# Replacements in a minibinder against a bacterial cupin

Target, a bacterial cupin: MGTARLGRSEMIVRKDHAPADPGAEGRAEHYGAHQRLRYSDAGGLTQFGAHVETLQPGSRSSNRHWHEEEDEFLFVISGEATVIEEDGAHPLGPGDAACWPAGAANAHQVVNRSGAPCTYLIFGTRMAHEVIHYPDVEKVGYIEGEAWRCTAQTTEP

Starting minibinder, 66 residues: MIRFTLAHPKVGDLVLLPSGRRVRIIDADATDEIPNPDYVPLGHIPVRVEDEDGDEFVTYVPIEPR

Predicted starting complex, target first:
Amino acid sequence: MGTARLGRSEMIVRKDHAPADPGAEGRAEHYGAHQRLRYSDAGGLTQFGAHVETLQPGSRSSNRHWHEEEDEFLFVISGEATVIEEDGAHPLGPGDAACWPAGAANAHQVVNRSGAPCTYLIFGTRMAHEVIHYPDVEKVGYIEGEAWRCTAQTTEP
Amino acid sequence: MIRFTLAHPKVGDLVLLPSGRRVRIIDADATDEIPNPDYVPLGHIPVRVEDEDGDEFVTYVPIEPR
């Protein structure tokens, strides 16, 4: 059997070769054990991110957040992914989805409250100008092209 | 010396951003300051920088492959 590679095109991203997020150790300290496979980066997409994430039991995807400019779409592949929104918890199973349009102030995150791993596809548009709100940690992130800033909402006059 | 890519980014390195802005790295690990980690491409790291006017912001810089 020859070793010549069919499908060496970077446009075809095989799951066994999908690059993992390099900062996973630091993320595990804050969010629990999870893996993010960055298919869109490997494929050279620039207008949106497309990743497959797997959360171990007890892990979460992020702090709760919402985007002023970015649309987000989540689709569950396997396991139970619990979406936490402003109105509470929504368990999702395979085939269920969540849609978060740009500007909807409905801060959200994914948690795994089950005893088995859960895996989902997550898309998000990439915006040159963006404001991201993290209400549980009182943080706002700003993206202005290549210049990024975060502020804290820690005090009031 | 201004660089487009860095083997081992460190505090004090001078970087030319794609916009043409010249910046100095003042923190070579800004992972905890990222608004959206999905915007950091593979092969890049987030850094905090200061431009010629003294403005500080976070950006990402490419690193040389090993």
């Amino acid at each position: 059997m020859g070793t010549a590679r069919l499908g060496r095109s970077e446009m075809i991203v095989r799951k066994d070769h999908a690059p993992a997020d390099p900062g996973a150790e630091g993320r595990a300290e804050h969010y629990g054990a999870h893996q993010r496979l960055r298919y869109s980066d490997a494929g050279g997409l620039t207008q949106f991110g497309a990743h497959v994430e797997t959360l171990q039991p007890g892990s979460r995807s992020s702090n709760r957040h919402w985007h002023e400019e970015e649309d987000e779409f989540l689709f569950v592949i396997s396991g139970e992914a619990t979406v936490i929104e402003e109105d509470g918890a929504h368990p999702l199973g395979p085939g269920d989805a969540a849609c978060w349009p740009a500007g909807a102030a409905n801060a959200h995150q994914v948690v795994n409250r089950s005893g088995a791993p859960c895996t989902y596809l997550i898309f998000g548009t990439r915006m040159a100008h963006e404001v991201i709100h993290y209400p549980d940690v009182e943080k706002v992130g700003y993206i202005e092209g290549e210049a990024w800033r975060c502020t804290a909402q820690t005090t009031e006059p | 010396m201004i660089r487009f890519t860095l083997a081992h980014p460190k505090v004090g390195d001078l970087v030319l951003l794609p916009s043409g802005r010249r910046v100095r790295i003042i923190d070579a690990d800004a992972t905890d300051e990222i608004p959206n980690p999905d915007y950091v491409p593979l092969g890049h790291i987030p850094v905090r920088v200061e431009d010629e006017d003294g403005d500080e912001f976070v950006t990402y810089v490419p690193i040389e492959p090993r």

The structures and binding effects described here, however plausible, were all computed and never measured.

## L17Y/R21K/I34V/F57K

The L17Y/R21K/I34V/F57K mutation was predicted to compromise affinity severely. In the parent sequence, binder Leu17 lay against target Glu146, Ile34 against Trp148, and Phe57 against Ala147 and Arg149, while binder Arg21 only grazed the target. The mutant could not be placed reliably and was dropped. Putting a positive lysine beside target Arg149 may have hurt, but that replacement was not tested alone.

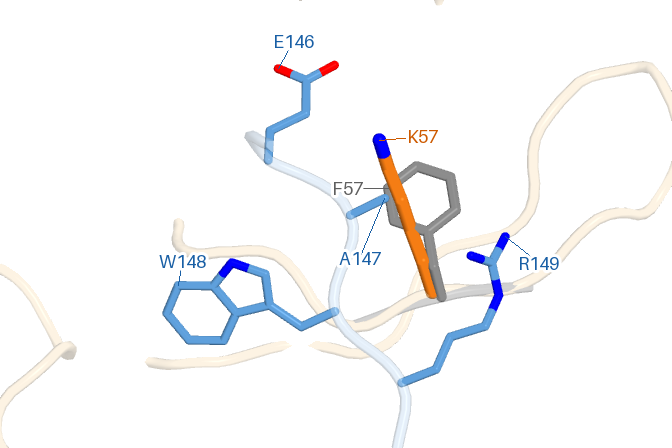
F57K overlaid on the parent's pose near target Ala147, Trp148 and Arg149, with the old side chain gray, the new one orange and target residues blue. In every panel, a dashed line is a polar contact in that particular model; the description keeps to bonds found in a majority of the models.

## L17V/L42V

The L17V/L42V mutant, also built from the starting sequence, was predicted to be much the weaker binder. Binder Leu17 had touched target Glu146, and binder loop residue Leu42 had rested on target Pro19, Pro22, Arg38 and Asp41. No dependable complex emerged, perhaps because the shorter valines could not reach these surfaces.

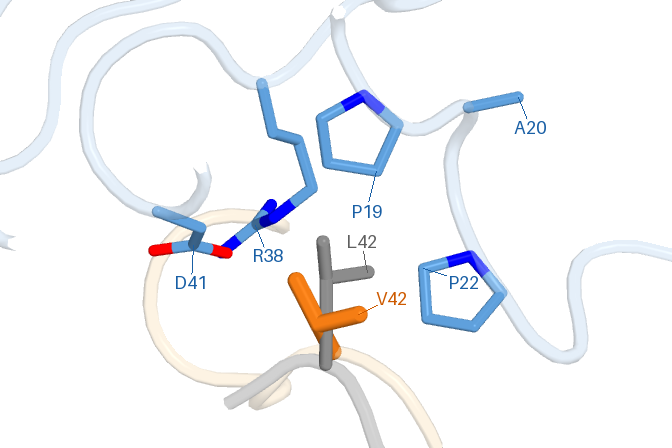
L42V beside target Pro19, Pro22, Arg38 and Asp41.

## P18H/D32H

With P18H/D32H, the binder was expected to bind far less tightly. Both loop positions had been peripheral, Pro18 brushing target Glu146 and Asp32 brushing target His30 and Lys139. Such faint contacts did not explain the loss, and the mutant's binding mode was unresolved.

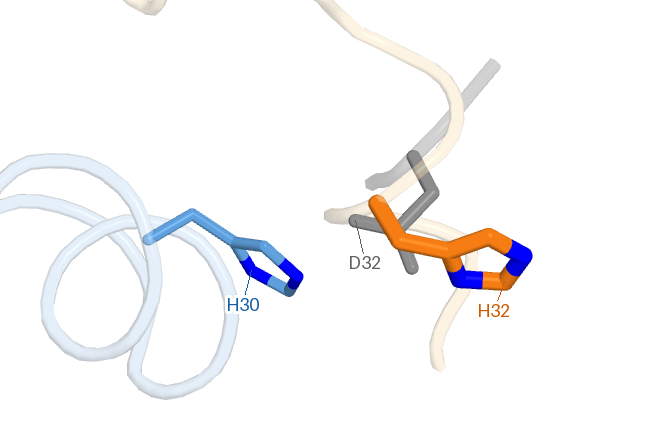
D32H near target His30.

## L17V/L42K

The L17V/L42K mutation sharply reduced predicted affinity. It again altered the leucines facing target Glu146 and the target patch around Pro19, and again gave no reliable placement. A lysine at binder position 42 might pair with target Asp41, but would also face the like charge of target Arg38. Since both Leu42 mutants so far included L17V, that replacement could equally have been responsible.

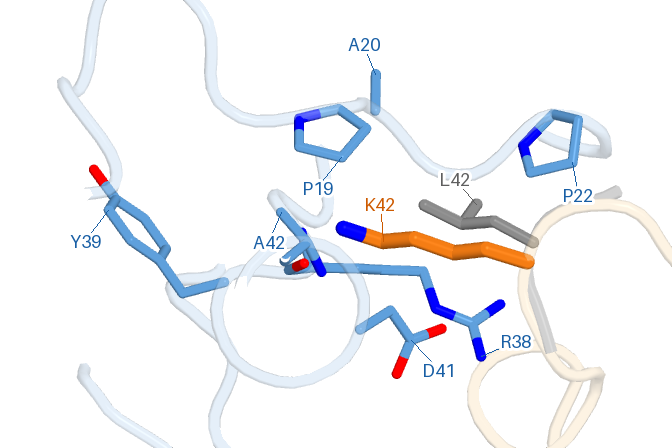
L42K overlaid on the parent's pose near target Pro19, Arg38 and Asp41.

## I34W/V58I

Built from the starting sequence, the I34W/V58I mutant was predicted to be the stronger binder. Binder Ile34 had touched only target Trp148. Trp34 kept that contact, spread onto target Gly141, Ile143, Arg149 and Cys150, and hydrogen-bonded to target Tyr134. A broad indole ring with a hydrogen-bond donor seemed well suited to this surface of the target's strands.

Binder Ile58, like the valine before it, paired backbone to backbone with target Trp148 and packed against it. Elsewhere, binder Pro35 left target Trp148 and gained Asn63 and Lys139. The contacts pointed toward Trp34, though the replacements were not separated. Both entered the parent sequence.

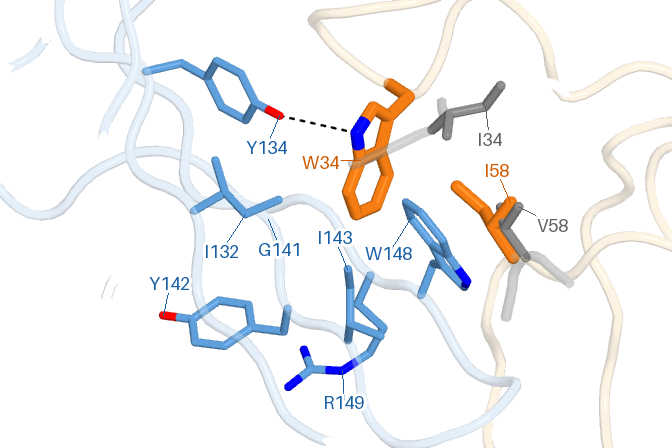
I34W/V58I with target Tyr134, Gly141, Ile143, Trp148 and Arg149.

## N36Y/Y60F

With N36Y/Y60F, the binder was expected to bind more tightly. Binder Asn36 had leaned on target Tyr134, and the larger Tyr36 also reached target Ser62 and His65, plausibly filling space the asparagine had left open. Binder Phe60 stayed against target Trp148, suggesting that this contact needed no hydroxyl. Binder Glu56 also gained a backbone hydrogen bond to target Arg149. Both replacements were carried forward, their separate contributions unknown.

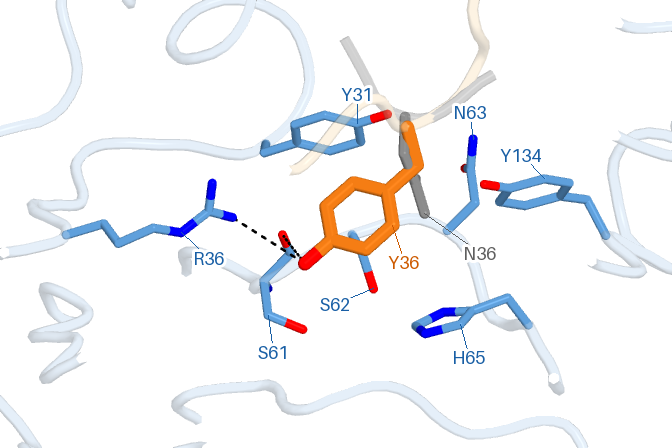
N36Y among target Ser62, His65 and Tyr134.

## P37Y/D53N

The P37Y/D53N mutation left predicted affinity about unchanged. Neither binder position had held a lasting contact in the parent sequence. Tyr37 reached target Gly26 and Arg27, while Asn53 remained unengaged. The added contact brought no evident benefit, and the parent sequence was kept.

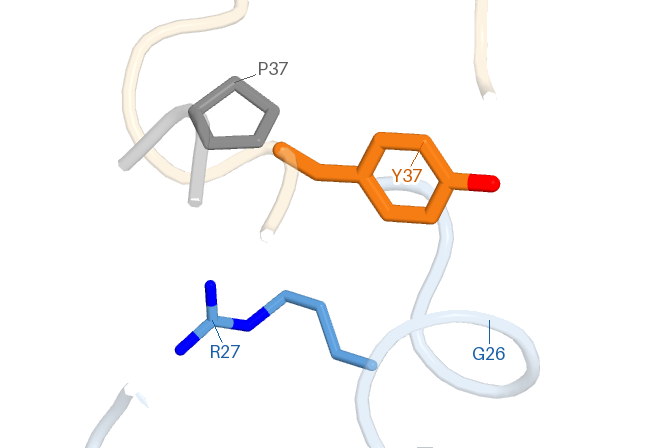
P37Y beside target Gly26 and Arg27.

## V40Q/L42W

The V40Q/L42W mutant was modelled as a far weaker binder than the parent sequence. Binder Gln40 preserved the hydrogen bond to target Arg38, which came from the backbone. Binder Trp42 still met target Pro19 and Arg38 but lost the leucine's contact with Asp41. The bulky ring may have fitted poorly, although this small change hardly accounted for so large a loss.

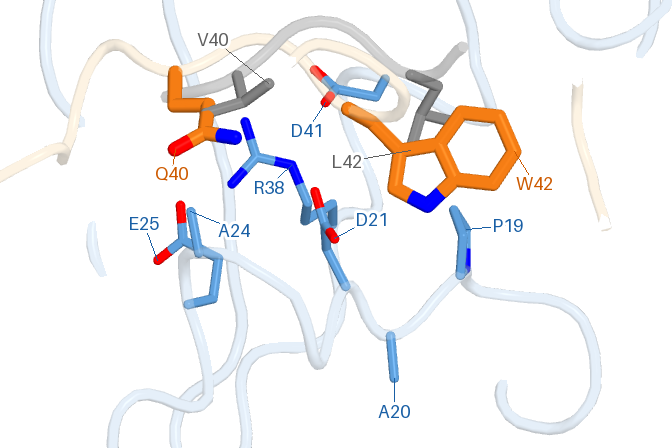
V40Q/L42W near target Pro19, Arg38 and Asp41.

## S19D/Y39E/E56V/T59V

With S19D/Y39E/E56V/T59V, binding was expected to be much looser. Binder Ser19 and Thr59 had hydrogen-bonded to target Glu146, Tyr39 had lain against target Arg126, and the Glu56 backbone had bonded to target Arg149. The mutant had no trustworthy pose. Repulsion between binder Asp19 and target Glu146 was one possible cause, and loss of the Thr59 hydroxyl another.

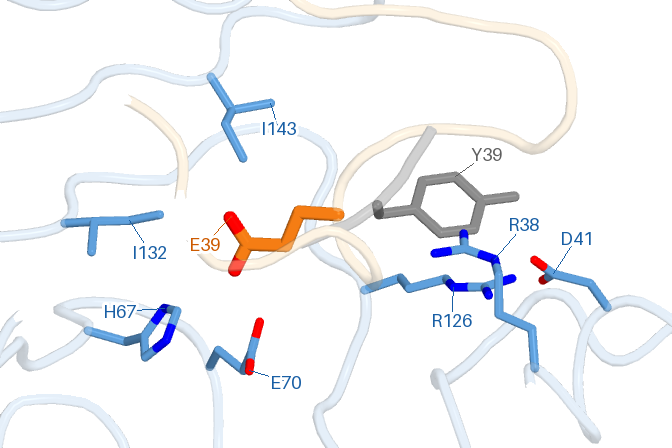
Y39E with target Arg38, Asp41, Glu70 and Arg126.

## V40D/E56Y

The V40D/E56Y mutation greatly compromised computed affinity. Binder Val40 and Glu56 had made backbone hydrogen bonds to target Arg38 and Arg149, respectively. Such bonds can survive a side-chain change, so they did not explain why the mutant lacked a reliable pose. Altered loop shape or charge balance may have contributed.

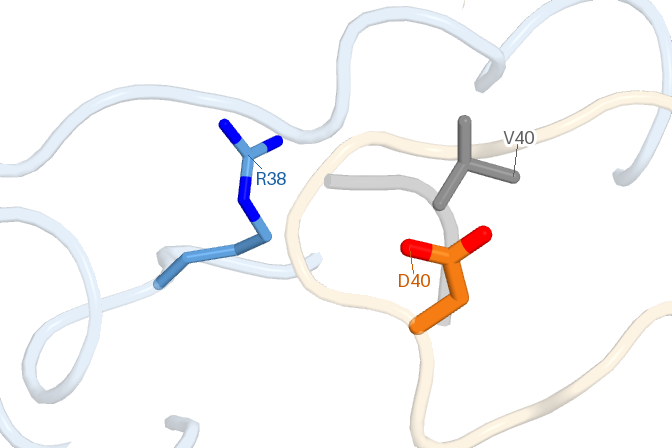
V40D beside target Arg38.

## L17N/S19K/Y36F/F57L

Built from the same parent sequence, L17N/S19K/Y36F/F57L was by far the weaker binder in prediction. It changed two binder residues contacting target Glu146, removed the hydroxyl from binder Tyr36, and took away the aromatic ring covering target Ala147 and Arg149. Any of these could have mattered, and the complex was too uncertain to distinguish them.

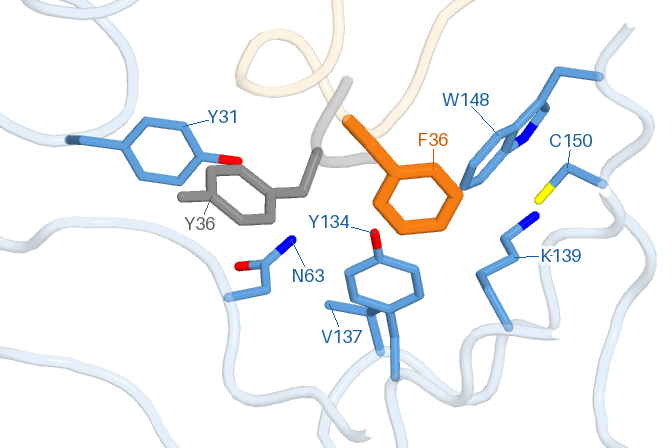
Y36F near target Tyr31, Asn63 and Tyr134.

## T31W/W34F

With T31W/W34F, the binder was expected to hold the target far less tightly. Binder Phe34 retained target Trp148, Arg149 and Cys150, but lost the contact with Gly141 and the hydrogen bond to Tyr134. The binder shifted, its Trp31 meeting target Arg27 and its Asp55 forming a salt bridge with target Arg149. These gains did not compensate. The indole's size and NH group probably mattered at position 34, though T31W may have shared the blame.

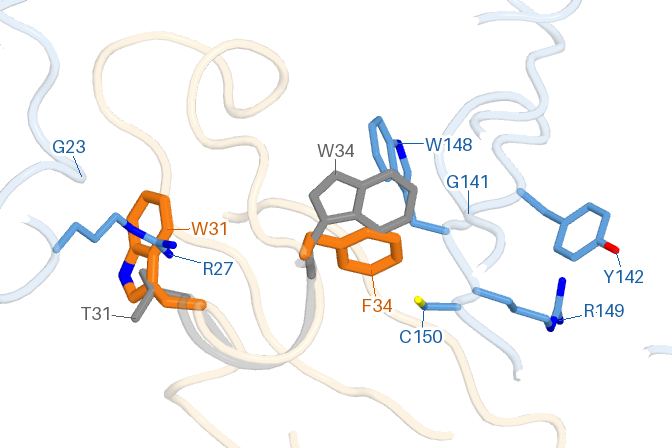
T31W/W34F with target Arg27, Gly141, Trp148, Arg149 and Cys150.

## S19E/P35D/F57I/I58V

The S19E/P35D/F57I/I58V mutation caused a steep fall in predicted affinity. Binder Pro35 had nestled against target Tyr134, Lys139 and Cys150, with a backbone hydrogen bond to target Tyr31. No credible pose remained. Aspartate may have loosened this loop, binder Glu19 may have repelled target Glu146, and the smaller binder residues at 57 and 58 may have covered the target strand less well.

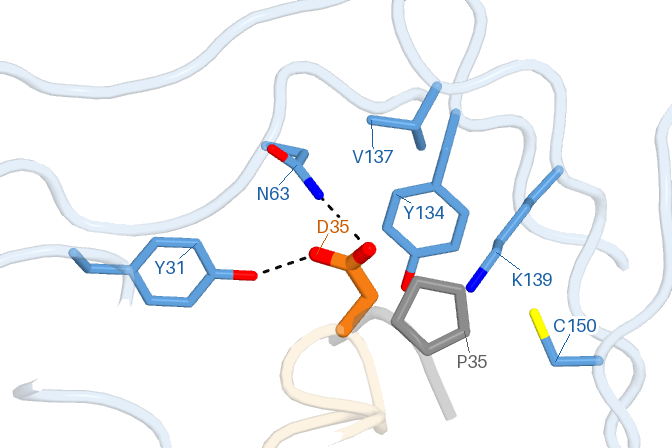
P35D among target Tyr31, Tyr134, Lys139 and Cys150.

## L17Y/V40K

Compared with the parent sequence, the L17Y/V40K mutant was computed to be a much weaker binder. Its placement was uncertain. Tyrosine may have crowded target Glu146 where binder Leu17 had fitted, and binder Lys40 would have brought a positive charge near target Arg38.

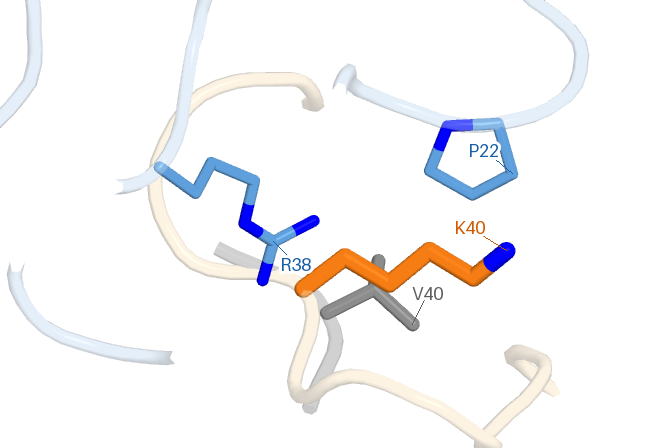
V40K overlaid on the parent's pose near target Pro22 and Arg38.

## S19N/P35L/D38W/I58N

With S19N/P35L/D38W/I58N, the binder was expected to bind much less tightly. Binder Asn19 lost the serine's hydrogen bonds to target Glu146, and Leu35 gave up the proline's contacts, merely skimming target Trp148. Binder Trp38 traded a backbone bond to target Arg36 for packing against Arg126 and Ile143. The pose moved, and binder Trp34 lost target Gly141 and Trp148. Binder Asn58 kept its backbone pairing with target Trp148, which was apparently not enough to hold the rest in place.

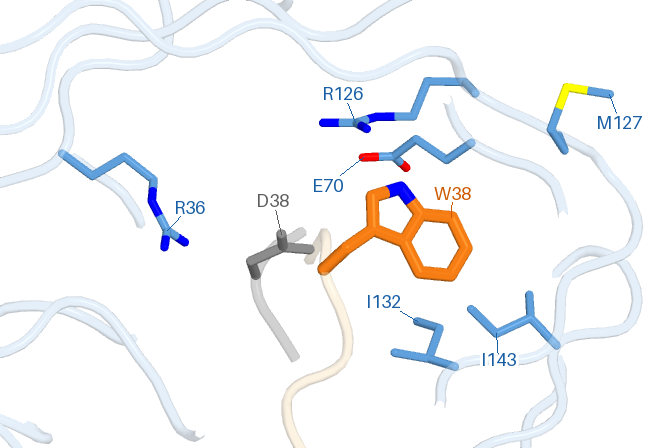
D38W with target Arg36, Arg126 and Ile143.

## F4V/A28P/P37Y/D53N

The F4V/A28P/P37Y/D53N mutation boosted predicted affinity. Binder Tyr37 now lay against target Trp148, and contact with target Asp41 passed from binder Leu42 to Tyr39. Binder Val4, Pro28 and Asn53 made no persistent contacts.

P37Y/D53N alone had been neutral in the same parent sequence, with the tyrosine on target Gly26 and Arg27. The gain therefore appeared to require F4V, A28P or both. They may have reshaped the loop to favor an aromatic pairing, but the contacts did not show how. All four replacements joined the parent sequence.

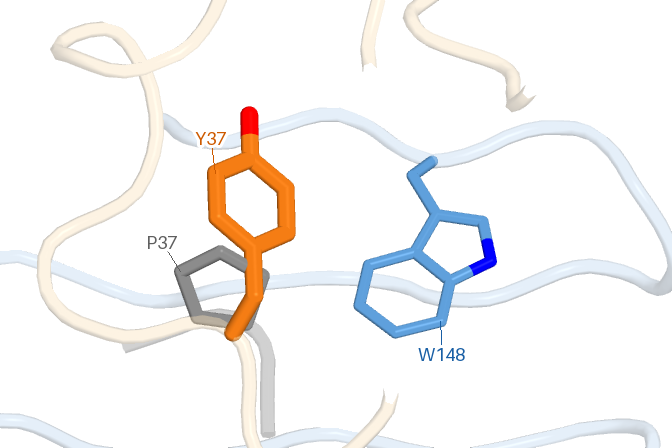
P37Y beside target Trp148.

## R21W/E56Y

The R21W/E56Y mutant, built from the updated parent sequence, was predicted to be far weaker. Binder Arg21 had only brushed target Glu146 and Ala147, and binder Glu56 had bonded to target Arg149 through its backbone. Each replacement removed a charge opposite to that of a nearby target residue, but without a reliable mutant pose this explanation remained tentative.

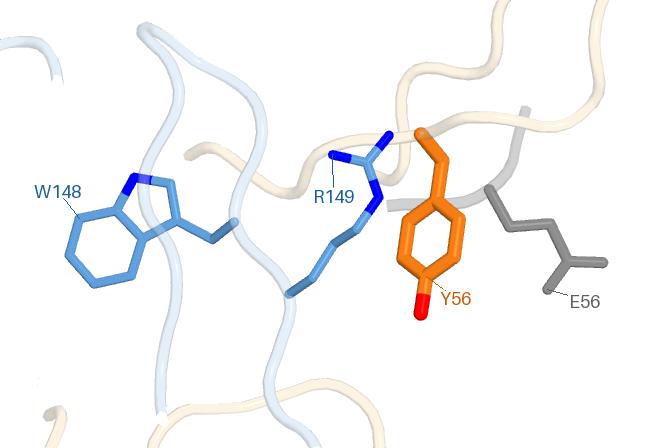
E56Y overlaid on the parent's pose near target Trp148 and Arg149.

## W34I/P35D

With W34I/P35D, the binder was expected to bind far less tightly. Binder Trp34 had hydrogen-bonded to target Tyr134 and covered target Gly141 to Ile143 and Trp148 to Cys150. The restored isoleucine touched only Trp148. Binder Asp35 formed a salt bridge with target Lys139 but lost the proline's contacts with target Tyr31, Asn63, Val137 and Cys150. The pose shifted, and binder Tyr36 and Asp38 lost backbone hydrogen bonds. A new charge pair seemed a poor exchange for this packing, and the mutant was set aside.

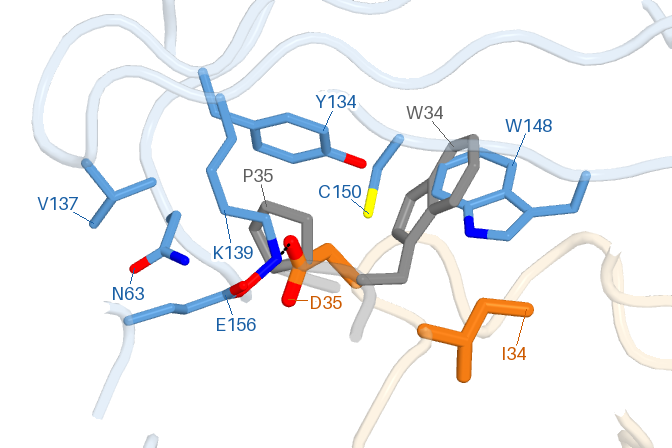
W34I/P35D with target Tyr134, Val137, Lys139, Trp148 and Cys150.

## Final sequence and what the predictions favored

The best design carried F4V/A28P/I34W/N36Y/P37Y/D53N/V58I/Y60F. It was predicted to bind far better than the starting sequence, with a confidently modelled interface.

Final minibinder: MIRVTLAHPKVGDLVLLPSGRRVRIIDPDATDEWPYYDYVPLGHIPVRVEDENGDEFITFVPIEPR

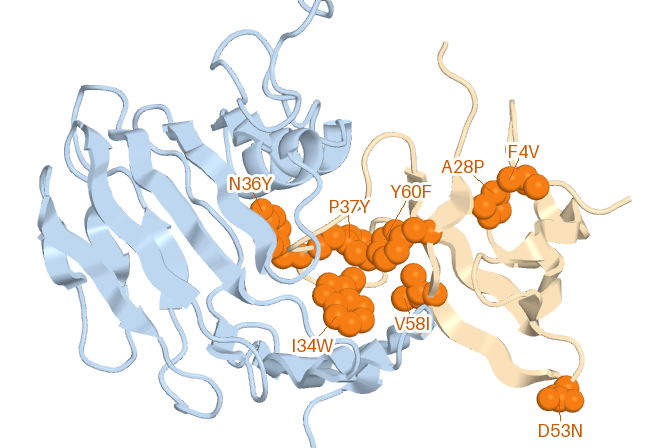
The whole final complex, with the target pale blue, the binder pale orange and side chains that differ from the start as orange spheres.

The predictions favored a binder loop rich in rings. Trp34 spanned the target strands and bonded to target Tyr134, Pro35 fitted beside target Val137 and Lys139, and Tyr36 reached target Tyr31 and Ser62. Tyr37 settled on target Trp148 only alongside F4V/A28P. Farther along the binder, Asp38 and Val40 offered backbone bonds to target Arg36 and Arg38, Tyr39 covered target Asp41 and Arg126, and the medium-sized, nonpolar Leu42 met target Pro19.

They also favored keeping binder residues 56 to 60 along target Glu146 to Arg149. That strand supplied backbone bonds from Glu56 and Ile58, hydrophobic packing from Phe57, Ile58 and Phe60, and a hydroxyl from Thr59. Binder Leu17 and the small, polar Ser19 completed the contacts with target Glu146.

The changes to avoid were shrinking binder Trp34, replacing Leu17, Ser19, Pro35, Leu42, Glu56 or Phe57, and making position 40 polar or charged. Each accompanied large predicted losses, though always together with other replacements. Overall, the predictions favored broad aromatic packing with hydrogen bonds preserved over salt bridges gained at their expense.